The surface this nanobody covers is mostly helical, with nonpolar side chains in the middle and charged ones around the edges. It belongs to a toxin of the RelE/ParE family, part of a type II toxin-antitoxin system from Gammaproteobacteria.

Target sequence: MRIFKTSHFSKWANKEGLSDETLLLAVSEIESGLVDADLGGNVYKKRVATNNRGKSGGSRTLLAYKAGNKAFFVYGFAKNARSNVTQIELKALKALAKELLIYSNKELVNAITYGEIVEVLQND

Starting nanobody: QVQLVESGGGLVQAGGSLRLSCAASGRSFSLYNSGWFRQAPGKEREFVAAIDSAGGSTYYADSVKGRFTISRDNAKNTVYLQMNSLKPEDTAVYYCAALLLTLGPTVDEDDYNYWGQGTQVTVSS

All structures and effects on binding described here come from computation, not experiment. Residues are numbered sequentially along each chain, without an antibody numbering scheme.

At the start, the binder's CDR3 lies across the target's Ala92, Leu93 and Leu96 and reaches its His8, Lys11 and Glu116. CDR1 meets the target's Glu99, Glu107 and Glu116.

The first trial is A54V, at a CDR2 alanine with no steady hold on the target. The mutation is predicted to be tolerated, without a gain, and is not kept. Valine reaches the target's Ala92, but this small contact apparently adds little.

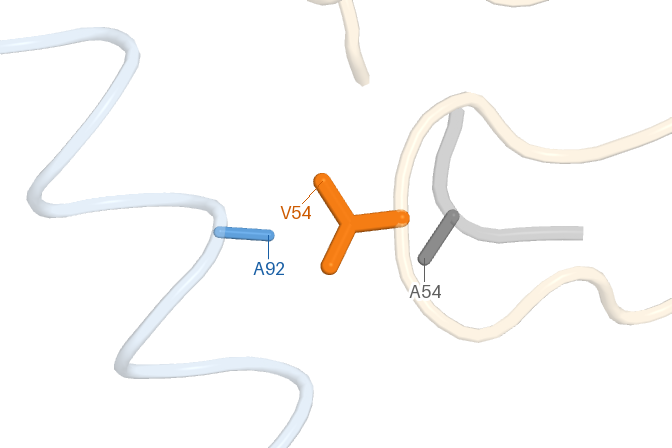
A54V beside the target's Ala92, with the old side chain gray, the new one orange and target residues blue. Here and below, any dashes link polar atoms that lie close in one sampled model; a bond that most other predictions lack is treated as absent in the text.

Next comes L101I, in CDR3, where the leucine rests on the target's Ala92 and Leu96. The calculation disfavors it. Isoleucine keeps only the Ala92 contact, and other CDR3 contacts with the target's His8 disappear. Branching close to the backbone probably shortens its reach and unsettles the loop.

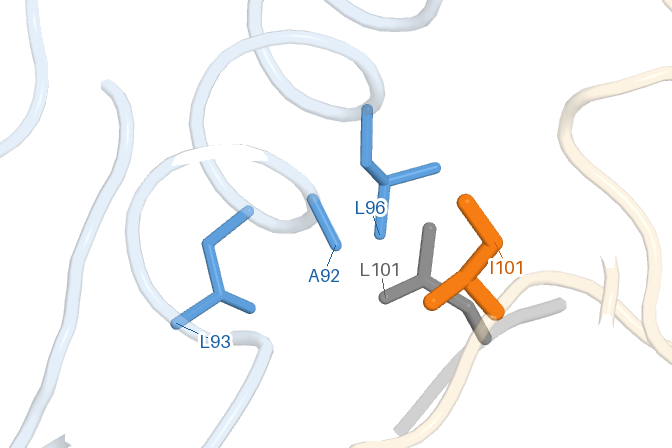
L101I with the target's Ala92, Leu93 and Leu96.

L101W replaces the same leucine, together with Y114M. The binder's Tyr114 packs against the target's own Tyr114 and Glu116, and hydrogen-bonds to that glutamate. This variant is expected to be a weaker binder. Tryptophan adds a contact with the target's Leu93, while methionine keeps only the packing on Glu116. Losing the tyrosine may outweigh the extra coverage, though the two effects cannot be separated.

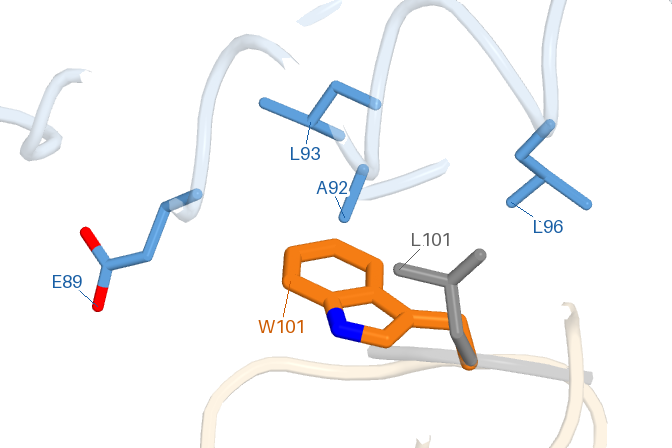
L101W with the target's Glu89, Ala92, Leu93 and Leu96.

T102V removes a CDR3 hydroxyl that hydrogen-bonds to the target's His8. The calculation is indifferent, and threonine stays. The similarly shaped valine still packs on the histidine, suggesting that the hydrogen bond contributes little.

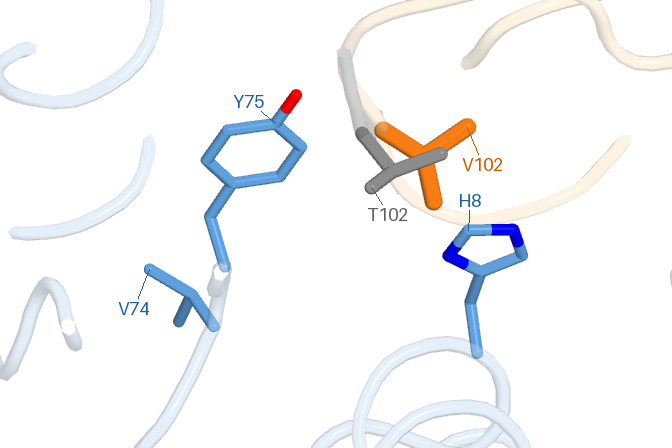
T102V with the target's His8, Val74 and Tyr75.

S53Q lengthens a CDR2 serine that has no lasting target contact. Predicted binding hardly moves, so the serine remains. Glutamine only grazes the target's Ala92.

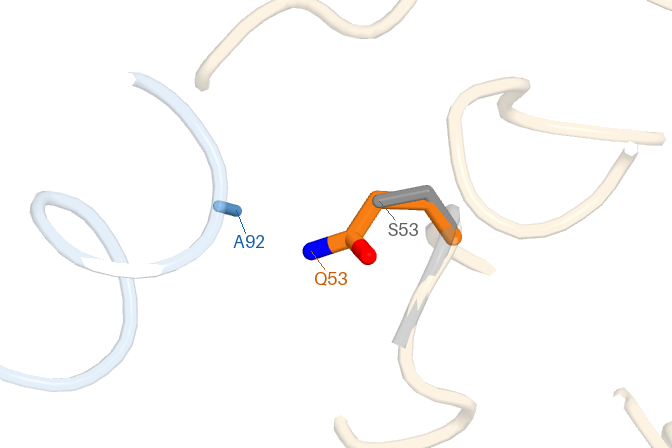
S53Q near the target's Ala92.

Y114T changes, on its own, the binder tyrosine that meets the target's Tyr114 and Glu116. It is predicted to be severely damaging. Threonine just brushes Glu116, and both the ring packing and the hydrogen bond are gone. It seems too short to stand in for tyrosine despite having a hydroxyl.

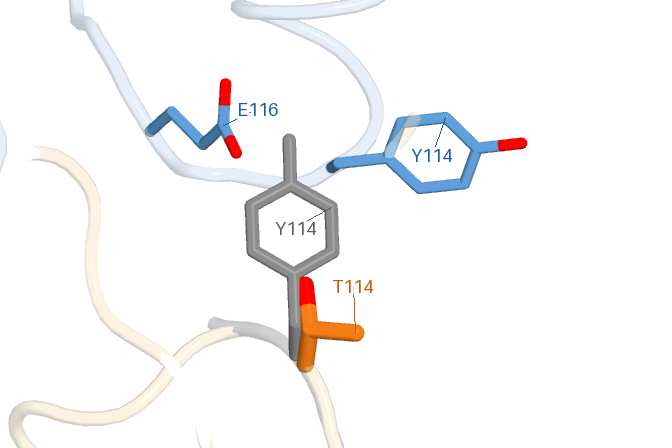
Y114T with the target's Tyr114 and Glu116.

The next trial combines R27Y, D108T, D110R and Y114Q. Besides that same tyrosine, it replaces the binder's Arg27, which forms salt bridges with the target's Glu99 and Glu107, and Asp108 and Asp110, which respectively pair with and skim the target's Lys11. The calculation strongly disfavors the set and yields no reliable bound arrangement. Removing complementary charges along with the tyrosine is a plausible cause, but no single mutation can be blamed.

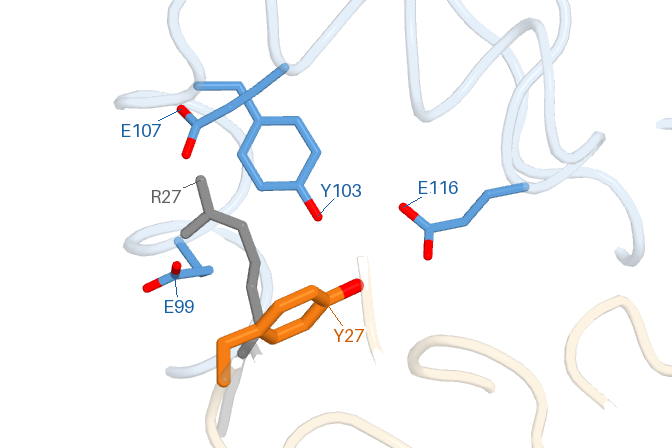
R27Y, overlaid on the earlier pose, with the target's Glu99, Tyr103, Glu107 and Glu116.

G55Y puts a ring on a CDR2 glycine that makes no steady contact. The result is expected to be a stronger binder and becomes the best design so far. Tyrosine packs on the target's Ile88 and Glu89 and hydrogen-bonds to its Thr86, probably helping by extending the interface onto unused surface. In CDR1, Ser28 also picks up a hydrogen bond to the target's Glu99.

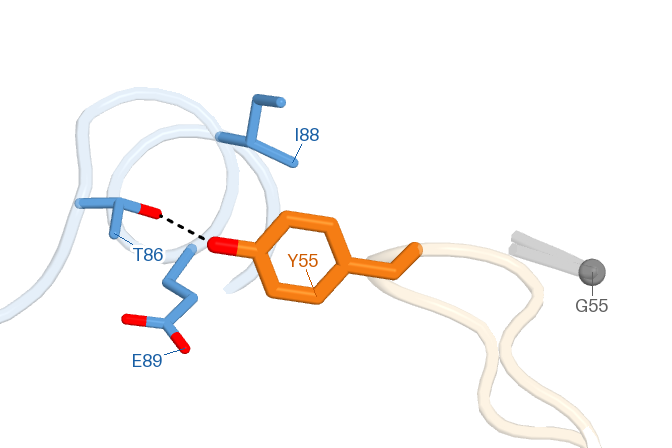
G55Y, with the two binders overlaid, beside the target's Thr86, Ile88 and Glu89.

R27K and L99T are then made on that design. The binder's Arg27 bridges the target's Glu99 and Glu107, while its Leu99 has no steady partner. The pair is predicted to be advantageous, and both are carried forward. Lysine preserves the two salt bridges and packs on the target's Tyr103, but threonine makes no steady contact, and the Ser28 hydrogen bond is lost. The contacts do not clearly explain the gain.

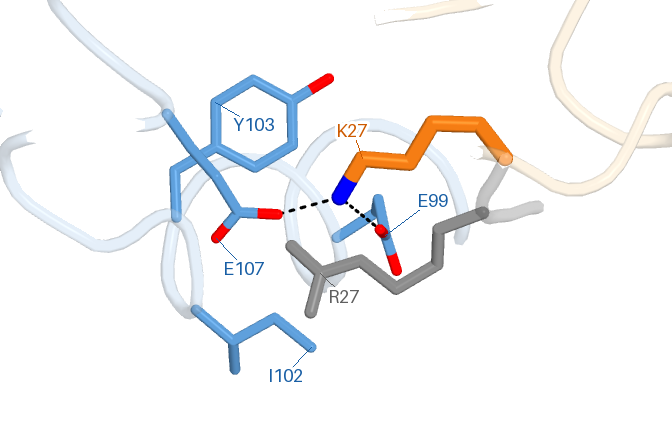
R27K with the target's Glu99, Ile102, Tyr103 and Glu107.

Y32F, L101R, T102G and L103K follow as a group. The binder's Tyr32 hydrogen-bonds to the target's Glu116. Its Leu101 covers the target's Ala92 and Leu96, its Thr102 touches His8, and its Leu103 lies against Tyr75, Glu89 and Leu93. This is expected to be a far weaker binder, with no dependable pose. Two positive charges on a largely nonpolar patch would probably be costly, and the lost hydrogen bond may add to the penalty.

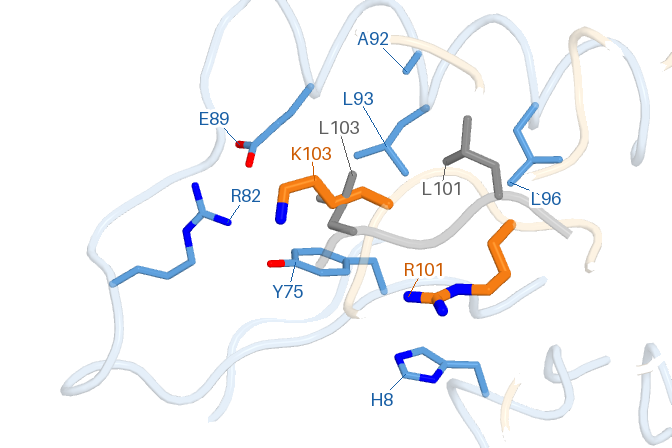
L103K and L101R with target residues including Tyr75, Glu89, Ala92, Leu93 and Leu96.

L103F alone swaps the leucine against the target's Tyr75, Glu89 and Leu93 for an aromatic residue. The calculation rates it about level with the best design so far, which stands. Phenylalanine meets the same three partners, so the site appears to accept either hydrophobic shape.

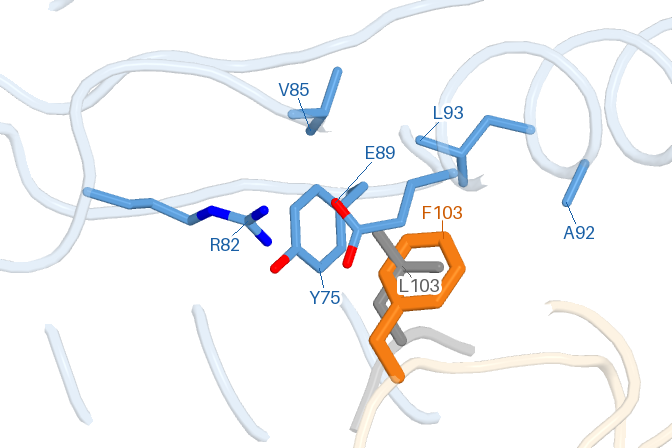
L103F with target residues including Tyr75, Glu89 and Leu93.

K27L and Y114E alter the binder lysine between the target's Glu99 and Glu107 and the binder tyrosine beside its Glu116. Together they are predicted to be highly damaging, and no convincing complex emerges. Leucine cannot form salt bridges, and the new glutamate would likely face a like charge.

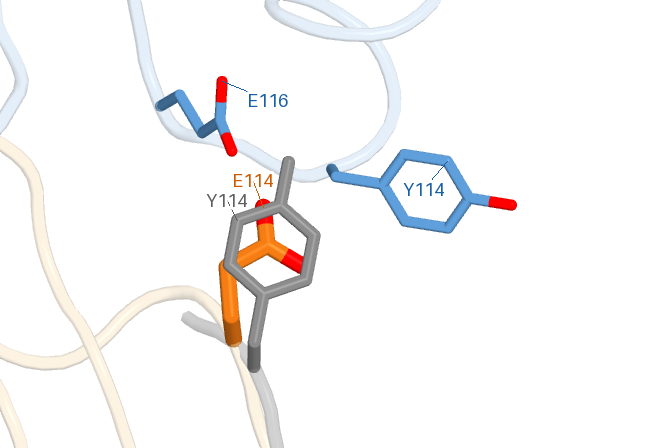
Y114E with the target's Tyr114 and Glu116.

A54V returns in a changed setting, where the binder's Ala54 now lightly touches the target's Ile88 and Ala92. Again it is predicted to be tolerated but no better, and it is set aside. Valine packs on the target's Glu89 and Ala92, and several CDR3 contacts shift, with no evident net benefit.

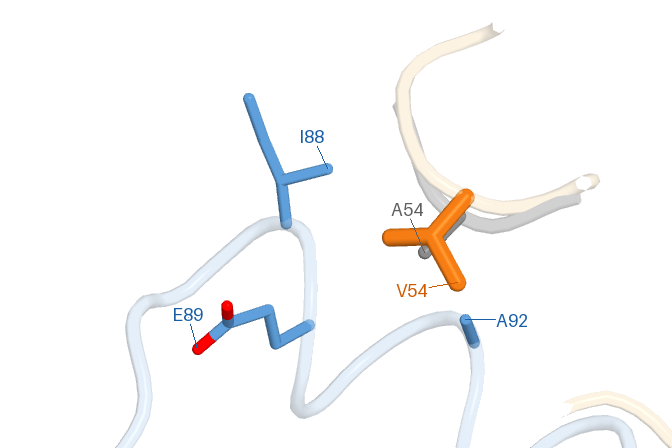
A54V with the target's Ile88, Glu89 and Ala92.

Another trial joins T99F, L101I, L103F and D111Q. The binder's two leucines cover the target's surface around Ala92 and Leu93, its Thr99 has no steady contact, and its Asp111 only grazes the target's Lys11. The calculation disfavors the combination. Phe103 packs well and the residues at 99 and 111 gain nothing, while Ile101 scarcely reaches the target's Ala92 and Leu96. Isoleucine is a reasonable suspect, given its earlier showing alone.

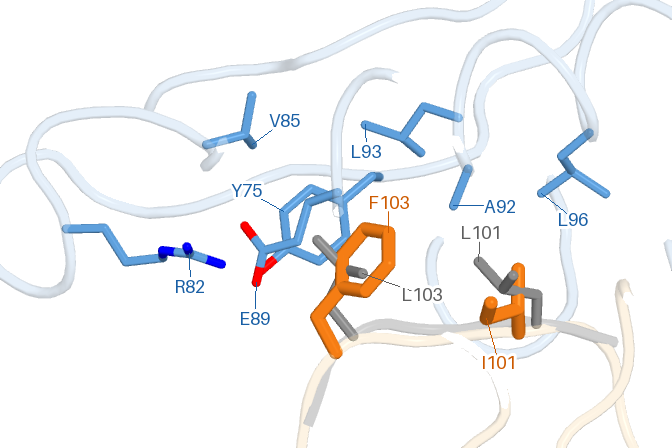
L103F and L101I with target residues including Tyr75, Glu89, Ala92, Leu93 and Leu96.

Y32H, L101M, L103S and Y114W replace both binder tyrosines that bond to the target's Glu116, plus both leucines on the central patch. A much weaker binder is expected, and its placement is uncertain. Serine would leave nonpolar surface uncovered, and the new rings may not reproduce the tyrosines' hydrogen bonds.

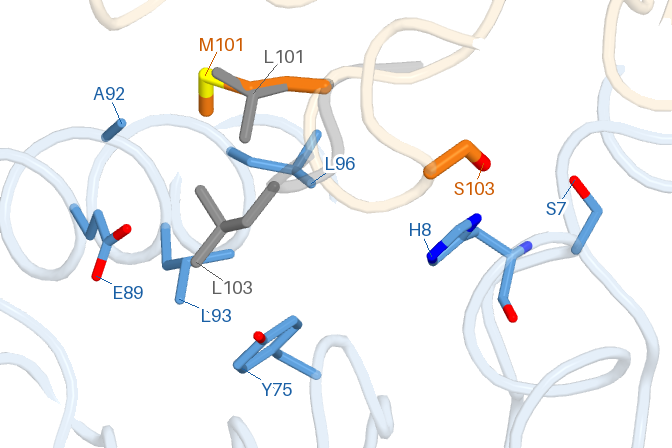
L103S and L101M, overlaid on the earlier pose, with target residues including Tyr75, Ala92, Leu93 and Leu96.

Y32R, L101Y, D111G and Y114L change those tyrosines again, along with the leucine on the target's Ala92 and Leu96 and the aspartate near its Lys11. The calculation heavily disfavors this set and cannot settle on a pose. Arginine could in principle pair with the target's Glu116, but any such benefit seems insufficient to offset the other changes.

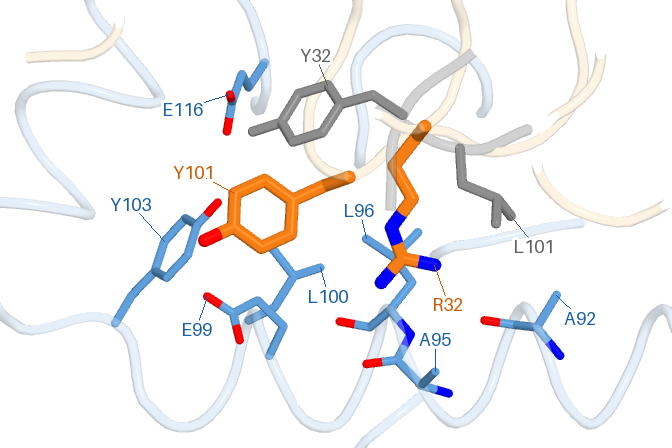
L101Y and Y32R, overlaid on the earlier pose, with target residues including Ala92, Leu96, Glu99 and Glu116.

K27R, A54V, L101F and L103F revisit the binder lysine that bridges the target's Glu99 and Glu107, the alanine near its Ala92, and the two central leucines. This combination is predicted to be advantageous, and all four mutations are kept. Arginine retains both salt bridges, valine packs on the target's Ala92, and Phe103 keeps the leucine's partners. Phe101 spans the target's Ala92, Leu93 and Leu96. That broader coverage is an appealing explanation, since A54V and L103F were each neutral alone, but L101F was never tested by itself.

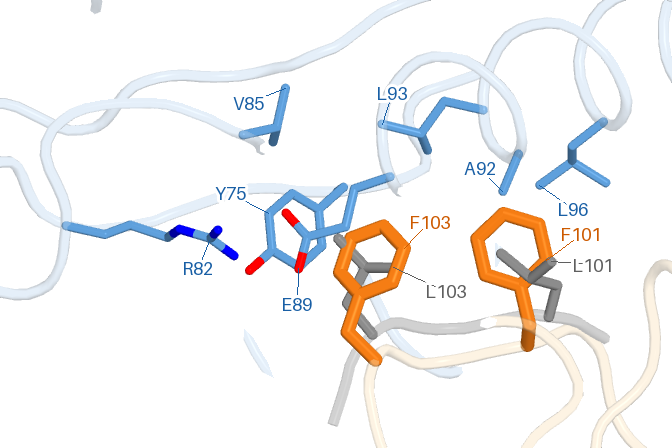
L103F and L101F with target residues including Tyr75, Glu89, Ala92, Leu93 and Leu96.

That design is the best overall. It carries A54V, G55Y, L99T, L101F and L103F, with position 27 back to arginine. Its interface is modelled with confidence, and it is expected to be a far stronger binder than the starting nanobody.

Final nanobody: QVQLVESGGGLVQAGGSLRLSCAASGRSFSLYNSGWFRQAPGKEREFVAAIDSVYGSTYYADSVKGRFTISRDNAKNTVYLQMNSLKPEDTAVYYCAATLFTFGPTVDEDDYNYWGQGTQVTVSS

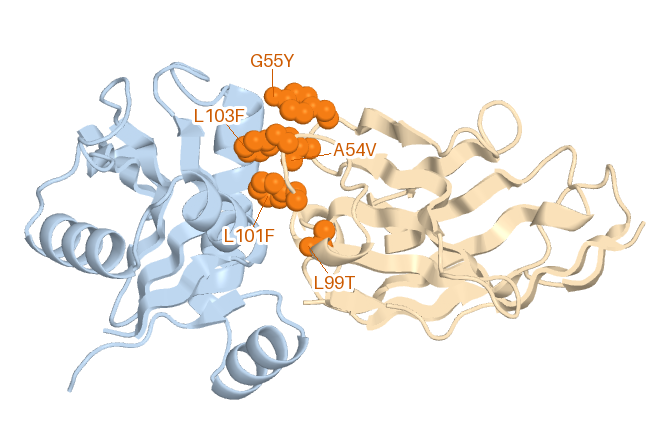
The final complex, with the target pale blue, the binder pale orange and side chains that differ from the start shown as orange spheres.

For this target, the predictions favor a hydrophobic center flanked by matched polar contacts. Binder positions 101 and 103 should cover the target's Ala92, Leu93, Leu96 and Tyr75, with leucine or phenylalanine at each. Isoleucine at 101 is disfavored, as are the combinations that put charges or serine on this patch. A tyrosine at binder position 55 extends the interface to the target's Thr86, Ile88 and Glu89, while positions 53, 54 and 102 tolerate the modest changes tried.

Around the rim, the favored designs keep arginine or lysine at binder position 27 for the target's Glu99 and Glu107, aspartates near its Lys11, and tyrosines at 32 and 114 for its Glu116. The evidence is most direct for the binder's Tyr114, since the others were lost only in combinations. Every variant that replaces it is predicted to bind more weakly, making it the clearest residue to leave alone.